# Editing a minibinder against a Pedobacter DUF2326 protein

The target is a DUF2326 domain-containing protein from Pedobacter.

Target sequence: MPLEESYSLTTKEGHEYRIGFSPFDIFATPKSLTKPIVDVVIAIDDNKGINNASTLFEFSKIIKEYLFKNDVILYCYCDNKEIERGKKHQHLSPQEYRSLLFEKMFDKASNKDFINKPILLIDATDNKHCIHFFSSTQNLDQIELLSEELYKAKG

Starting binder: MKKYLKEIREFIKKHPGNPKAIAKFPFRLYKKAGDRDALLKVLEAYSKYKYRVFELKRKGKNNPKARAQAERDFKKELLQ

Modelled complex:
Amino acid sequence: MPLEESYSLTTKEGHEYRIGFSPFDIFATPKSLTKPIVDVVIAIDDNKGINNASTLFEFSKIIKEYLFKNDVILYCYCDNKEIERGKKHQHLSPQEYRSLLFEKMFDKASNKDFINKPILLIDATDNKHCIHFFSSTQNLDQIELLSEELYKAKG
Amino acid sequence: MKKYLKEIREFIKKHPGNPKAIAKFPFRLYKKAGDRDALLKVLEAYSKYKYRVFELKRKGKNNPKARAQAERDFKKELLQ
Repeated sequence: MPLEESYSLTTKEGHEYRIGFSPFDIFATPKSLTKPIVDVVIAIDDNKGINNASTLFEFSKIIKEYLFKNDVILYCYCDNKEIERGKKHQHLSPQEYRSLLFEKMFDKASNKDFINKPILLIDATDNKHCIHFFSSTQNLDQIELLSEELYKAKG
Repeated sequence: MKKYLKEIREFIKKHPGNPKAIAKFPFRLYKKAGDRDALLKVLEAYSKYKYRVFELKRKGKNNPKARAQAERDFKKELLQ
């Protein structure tokens, strides 16, 4: 059974962040998907962005340790709630900035043991939906199944 | 699509306090119907609900009244 867990991080500047893992399979296709789905939420204190590589590394470490303990697929929907970001990221929507942060969490060092699959979908009203699936490399086939379900919502 | 809104509204009435079930039901309906935009709106609405609850917990404001408001907001977003 994958664990429901929550972690708090405090930056050197005193900003508090929380990351939560909650088992939930909104996508469930029982026969084709054999690994549990765990929903990930990162709550950021005072809507501050993460401009600190040390903080990104800490989140990456937490996520990797969770994946080491739990053979699951992590799912993250990047929320569109406003978030502070630096000048060089002002062109990004809040959800795109959150997606960039998830990419940066896994850009450091060789990530041959993990897969980060970003998915960008644009709906008919021009809204952007940014989703990530994270897992160990042995679960690539499961991630591809989930990605196909999202891109081809027609049965 | 008004047909699905009635079904979703009735499902929500039968499953109070169960936001996971309330997200899962419309997701599966819209997936079966091939309506990706509606499916994405379900994912978005549930994500906003989770974020609201997580922020309530972070701020020490996770009381039953605030939690019930987050669930009402979630329901409204699903039925839009």

All structures and binding effects here were computed, not measured, and may be mistaken.

## Design 1: R58N

For the binder carrying R58N, predicted association with the target was on par with the parent sequence (the best design so far, here the starting one). In binder helix 3, R58 had lain against target R18 and formed a salt bridge with target D45. Asparagine gave up the bridge but hydrogen-bonded to R18, suggesting that the charge pair was dispensable. The edit was not kept.

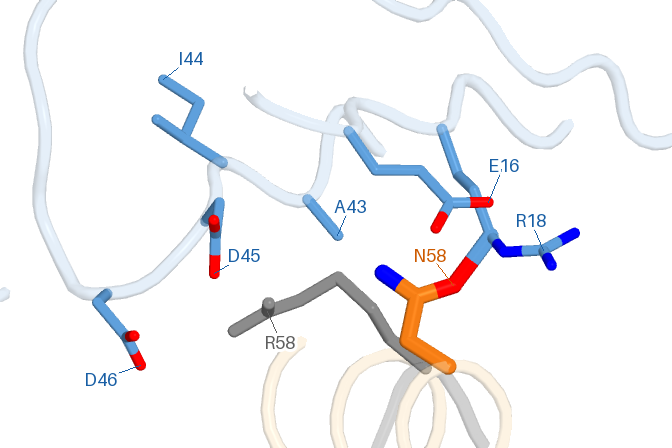
R58N near target R18 and D45, with the old side chain gray, the new one orange and target residues blue. Only one of the repeated predictions is pictured each time, with dashes for its possible hydrogen bonds; the text follows the consensus of the predictions, so the two can differ.

## Design 2: A23W + R28L + L40H + S47W

The A23W + R28L + L40H + S47W variant was predicted to bind far worse and was dropped. In the parent, binder A23 had grazed target F24 and I26, and R28 had rested on target A28. Binder L40 had met target L121 and H129, while S47 lay against target Y77. The variant had no reliable pose, so its contacts could not be read. Tryptophans replacing small residues may have crowded the interface, but no single edit could be blamed.

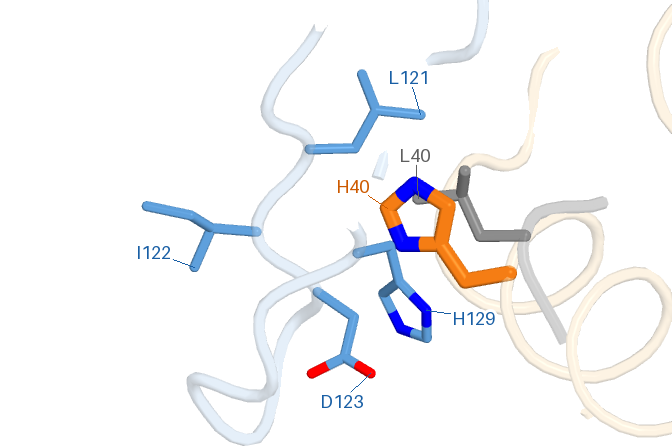
L40H with target L121, I122, D123 and H129.

## Design 3: Y30N

Against the target, the Y30N form performed worse than the parent sequence in the prediction and was discarded. Y30, in binder helix 2, had made no lasting target contact, and asparagine only brushed target E149. The neighboring binder K31 lost its salt bridge to E149, and binder K20 lost contact with target P23 and F24. The tyrosine may have helped position its helix.

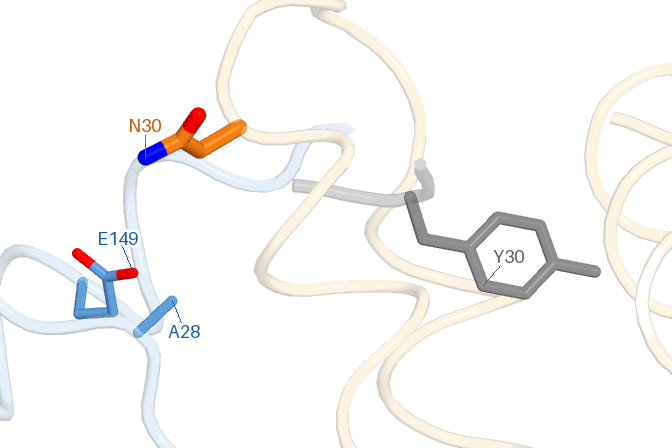
Y30N near target A28 and E149, with the old binder overlaid on the new pose.

## Design 4: K20I + G34W + L43F + E55Y

The modelled grip of the K20I + G34W + L43F + E55Y variant loosened sharply, and it was dropped. Binder K20 had hydrogen-bonded to target S22 and the P23 backbone, which an isoleucine side chain cannot do. Binder L43 had touched target I26 and Y77, whereas phenylalanine reached Y75, Y77, I131 and L150. W34, in a binder loop, and binder Y55 hardly met the target. Broader hydrophobic contact at position 43 did not rescue the combination.

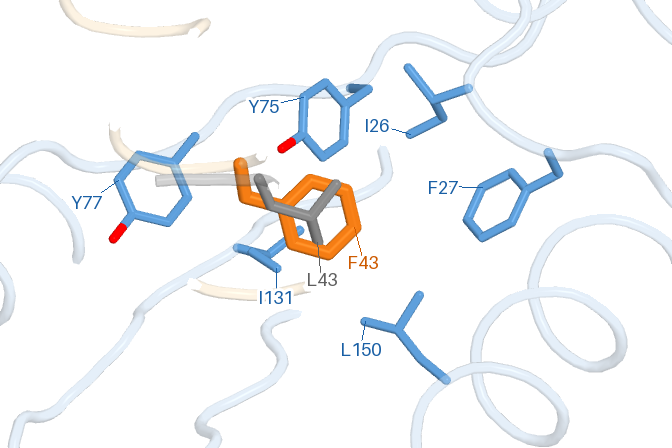
L43F among target I26, Y75, Y77, I131 and L150.

## Design 5: D37V + L40Q + E55Y + R58M

For the binder carrying D37V + L40Q + E55Y + R58M, computed association was disfavored relative to the parent sequence, which stayed in place. Valine at binder position 37 still touched target D123 but lost aspartate's hydrogen bond to the target A124 backbone. Binder Q40 left target H129 and hydrogen-bonded to target Y75 and Y151, while binder Y55 and M58 made only glancing contact. The pose also shifted, leaving the cause unresolved.

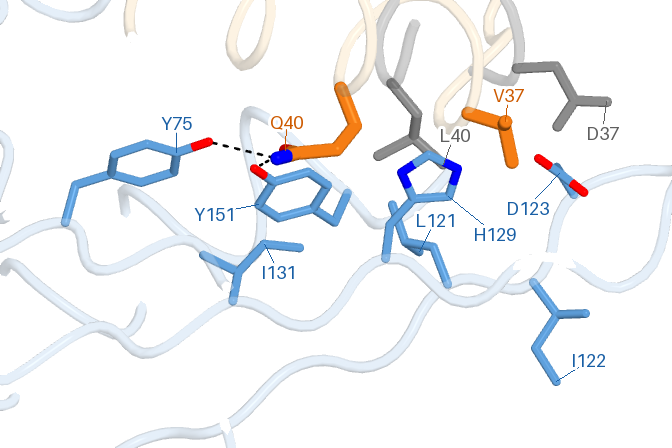
L40Q and D37V with target Y75, L121, D123, H129 and Y151.

## Design 6: A23G

The A23G variant was predicted to bind worse and was not retained. Binder A23 had lightly touched target F24 and I26, and glycine grazed only I26. Binder K20 also lost its contacts with target P23 and F24. Glycine lacks alanine's methyl group and tends to destabilize helices, so it may have unsettled helix 2 beside this target loop.

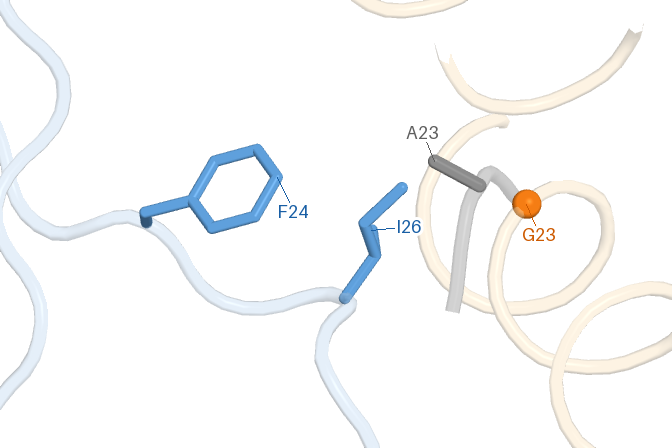
A23G beside target F24 and I26.

## Design 7: R28Y + E44Q + K50M + Y51F

Against the target, the R28Y + E44Q + K50M + Y51F form was modelled on a par with the parent sequence and was not adopted. Binder Y28 only skimmed the target loop where arginine had touched A28. Binder Q44 hydrogen-bonded to target Y77, replacing glutamate's bond to N80. Binder M50 lost lysine's salt bridge to target D39, and F51 kept target A43 while trading K81 for V41. These edits may have been individually mild or may have offset one another.

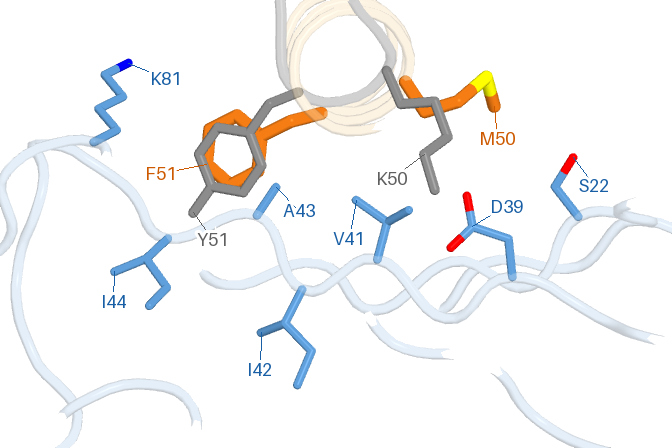
Y51F and K50M near target D39, V41, A43 and K81.

## Design 8: K20S

The predicted grip of the K20S variant neither tightened nor loosened, so the parent was kept. In binder helix 2, serine gave up lysine's contacts with target S22, P23 and F24 but hydrogen-bonded to target D25. Binder K24 also gained a salt bridge to D25. A short polar residue apparently sufficed, perhaps because the new contacts balanced those lost.

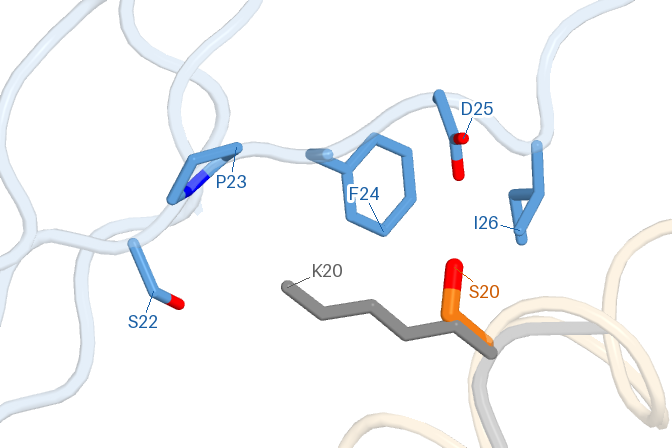
K20S beside target S22, P23, F24 and D25.

## Design 9: L43Y

For the binder carrying L43Y, modelled association was disfavored relative to the parent sequence, and the edit was discarded. Leucine, in binder helix 3, had contacted target I26 and Y77. Tyrosine reached target F24, F27, Y75, Y77 and L150, but binder K20 lost target P23 and F24, and binder E44 lost target H129. The larger ring may have disturbed the surrounding fit despite touching more of this hydrophobic patch.

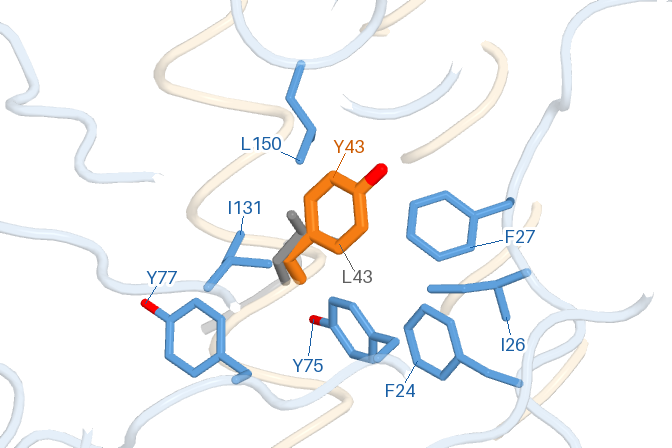
L43Y among target F24, F27, Y75, Y77 and L150.

## Design 10: R58Q

The R58Q variant was predicted to bind about as well and was not carried forward. Glutamine lost arginine's contacts with target R18 and D45 and instead hydrogen-bonded to the target E16 backbone. As with asparagine, a neutral polar side chain seemed an adequate substitute.

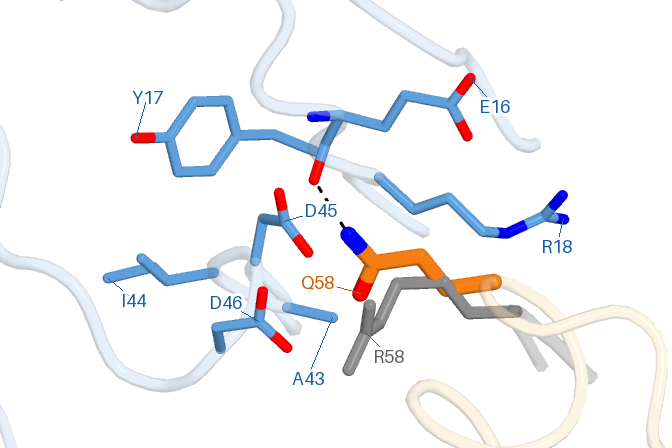
R58Q near target E16, R18 and D45.

## Design 11: R58Y

Against the target, the R58Y form performed on a par with the parent sequence in the model, and arginine stayed. Tyrosine lay against target R18 and A43, without the salt bridge to D45. Charged, amide and aromatic side chains had now fared alike, suggesting that binder position 58 was permissive.

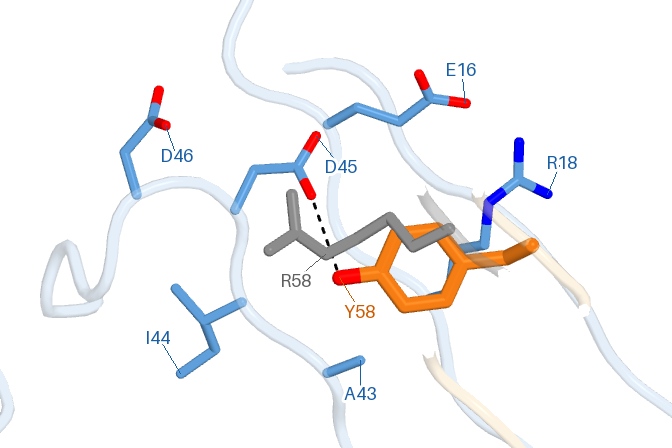
R58Y near target R18, A43 and D45.

## Design 12: K20T + R36L + L43D + R58Y

The computed grip of the K20T + R36L + L43D + R58Y variant loosened greatly, and it was dropped. Binder T20 lost lysine's hydrogen bonds and only brushed target D25. Binder L36 kept arginine's contact with target A153 and added K154, while binder Y58 hydrogen-bonded to target E16. Binder D43 hydrogen-bonded to target Y75 but put a charge in the hydrophobic patch that leucine had occupied. Burying a charge is costly, making L43D a plausible culprit, though it was not tested alone.

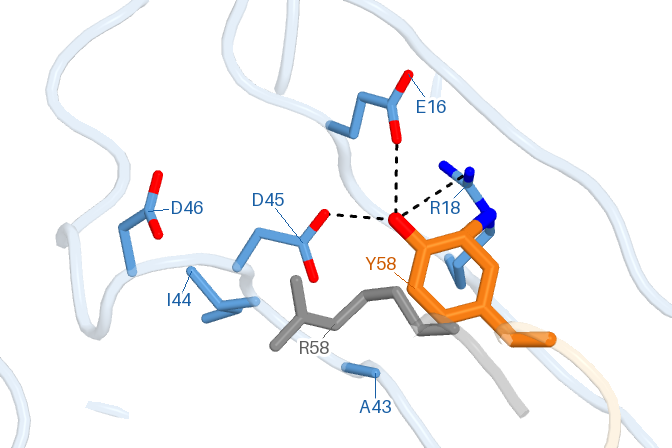
R58Y with target E16, R18 and D45.

## Design 13: D37R

For the binder carrying D37R, predicted association was on par with the parent sequence, and the edit was left behind. In binder helix 3, arginine kept aspartate's contact with target D123, lost the hydrogen bond to A124 and reached T125. Its backbone also hydrogen-bonded to that of target G155. The tolerated reversal suggested that charge mattered little here.

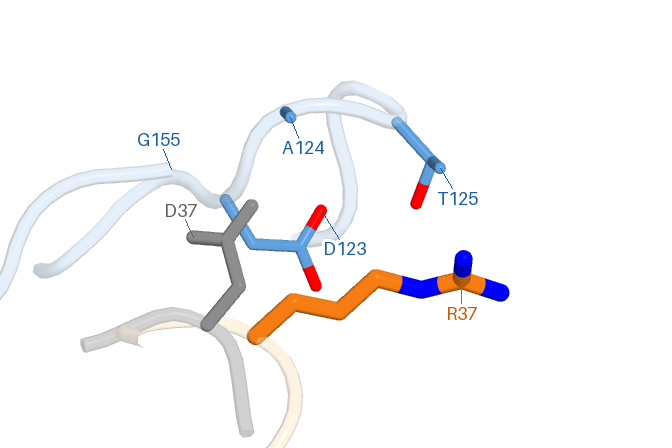
D37R near target D123, A124, T125 and G155.

## Design 14: F54W

The F54W variant was predicted to bind about as well and was not kept. In binder helix 3, F54 had covered R18, G20, V41 and A43 on the target's strands. Tryptophan left A43 and extended to target E4 and S6, while binder K50 lost its packing against target D39 and V41. The extra bulk seemed to redistribute contacts without improving the fit.

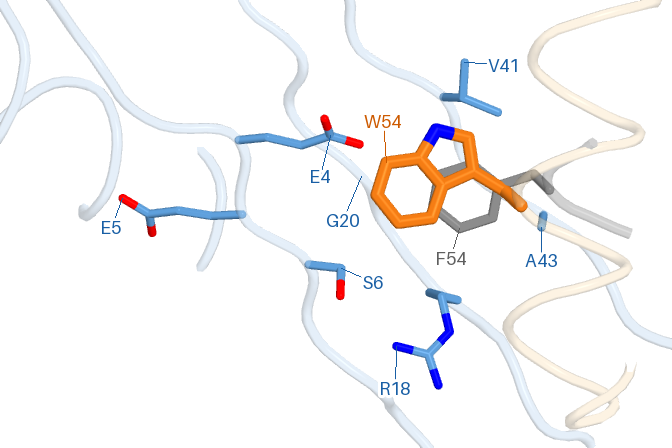
F54W over target E4, S6, R18, G20 and V41.

## Design 15: K20Q

Against the target, the K20Q form was predicted to perform better than the parent sequence, and it became the new parent. Glutamine lost lysine's hydrogen bond to target S22 but bonded to the backbone of both P23 and D25, and lay along F24, D25 and I26. Nearby, binder K24 gained a salt bridge to target D25, and binder R28 hydrogen-bonded to the target F27 backbone. An amide can both donate and accept hydrogen bonds, and glutamine reaches farther than serine, which may explain its fit to this loop.

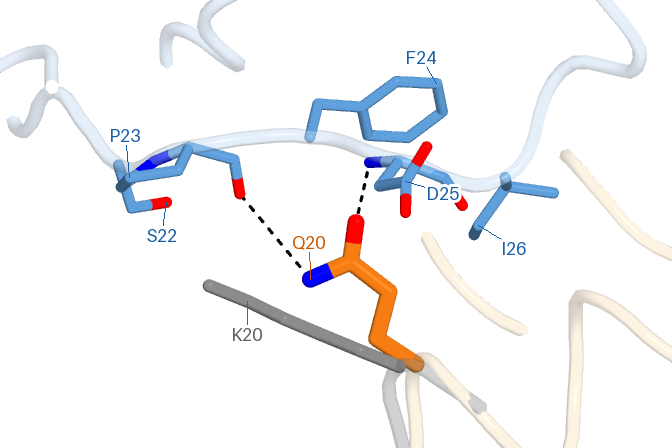
K20Q along target S22, P23, F24, D25 and I26.

## Design 16: F27Y + K31F + K50R + F54L

The modelled grip of the F27Y + K31F + K50R + F54L variant tightened relative to the K20Q parent, and all of these edits were kept. In binder helix 2, Y27 retained phenylalanine's contacts with target I26 and F27, added A28 and hydrogen-bonded to E149. Binder F31 gave up lysine's salt bridge to target E149 and its backbone hydrogen bonds, lying instead against target A28, E149 and A153. The tyrosine hydroxyl may thus have replaced lysine as the polar partner of E149.

In helix 3, binder R50 preserved the salt bridge to target D39. Binder L54 covered the same strand surface as phenylalanine and also touched target I42. Because the edits came together, none could be credited individually.

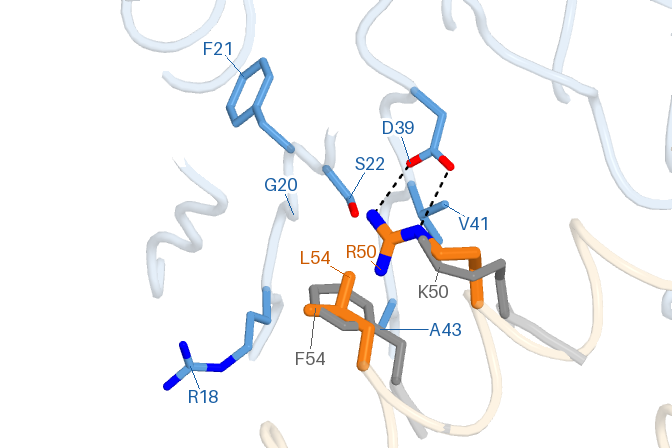
F54L and K50R against target R18, G20, S22, D39, V41 and A43.

## The best design

The best design combined K20Q + F27Y + K31F + K50R + F54L. It had a confidently modelled interface and was predicted to bind better than the starting binder.

Final binder: MKKYLKEIREFIKKHPGNPQAIAKFPYRLYFKAGDRDALLKVLEAYSKYRYRVLELKRKGKNNPKARAQAERDFKKELLQ

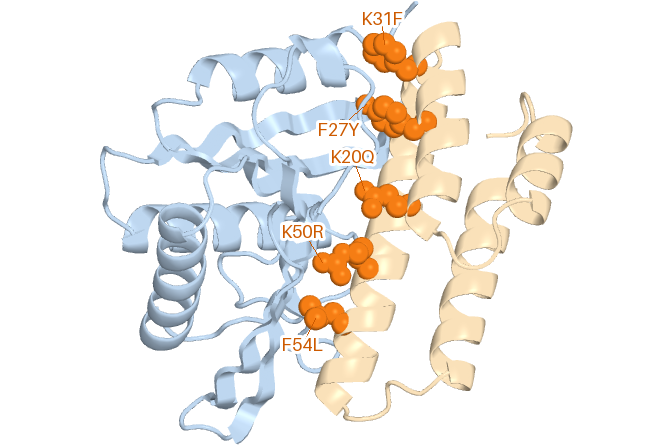
The final complex, with the target pale blue, the binder pale orange and side chains that differ from the start as orange spheres.

## What this target wants from a binder

Along the target's F24 to A28 loop, the predictions favored glutamine at binder position 20 for backbone hydrogen bonds and alanine over glycine at 23, with binder K24 and R28 pairing with target D25. Aromatic residues at binder positions 27 and 31 linked that loop to target E149, though they were supported only as part of a combination.

On binder helix 3, the favored design placed leucines at 40 and 43 against target L121 and Y77, and a small serine at 47. It had a positive residue at 50 facing target D39, and Y51 and L54 covering target V41 and A43. Binder positions 37 and 58 tolerated quite different side chains.

The predictions argued against tyrosine at binder position 43 and against replacing binder Y30 with asparagine, even though Y30 made no steady target contact. With less certainty, since these came only in combinations, they also disfavored phenylalanine or aspartate at 43, isoleucine or threonine at 20, and tryptophan at 23 or 47.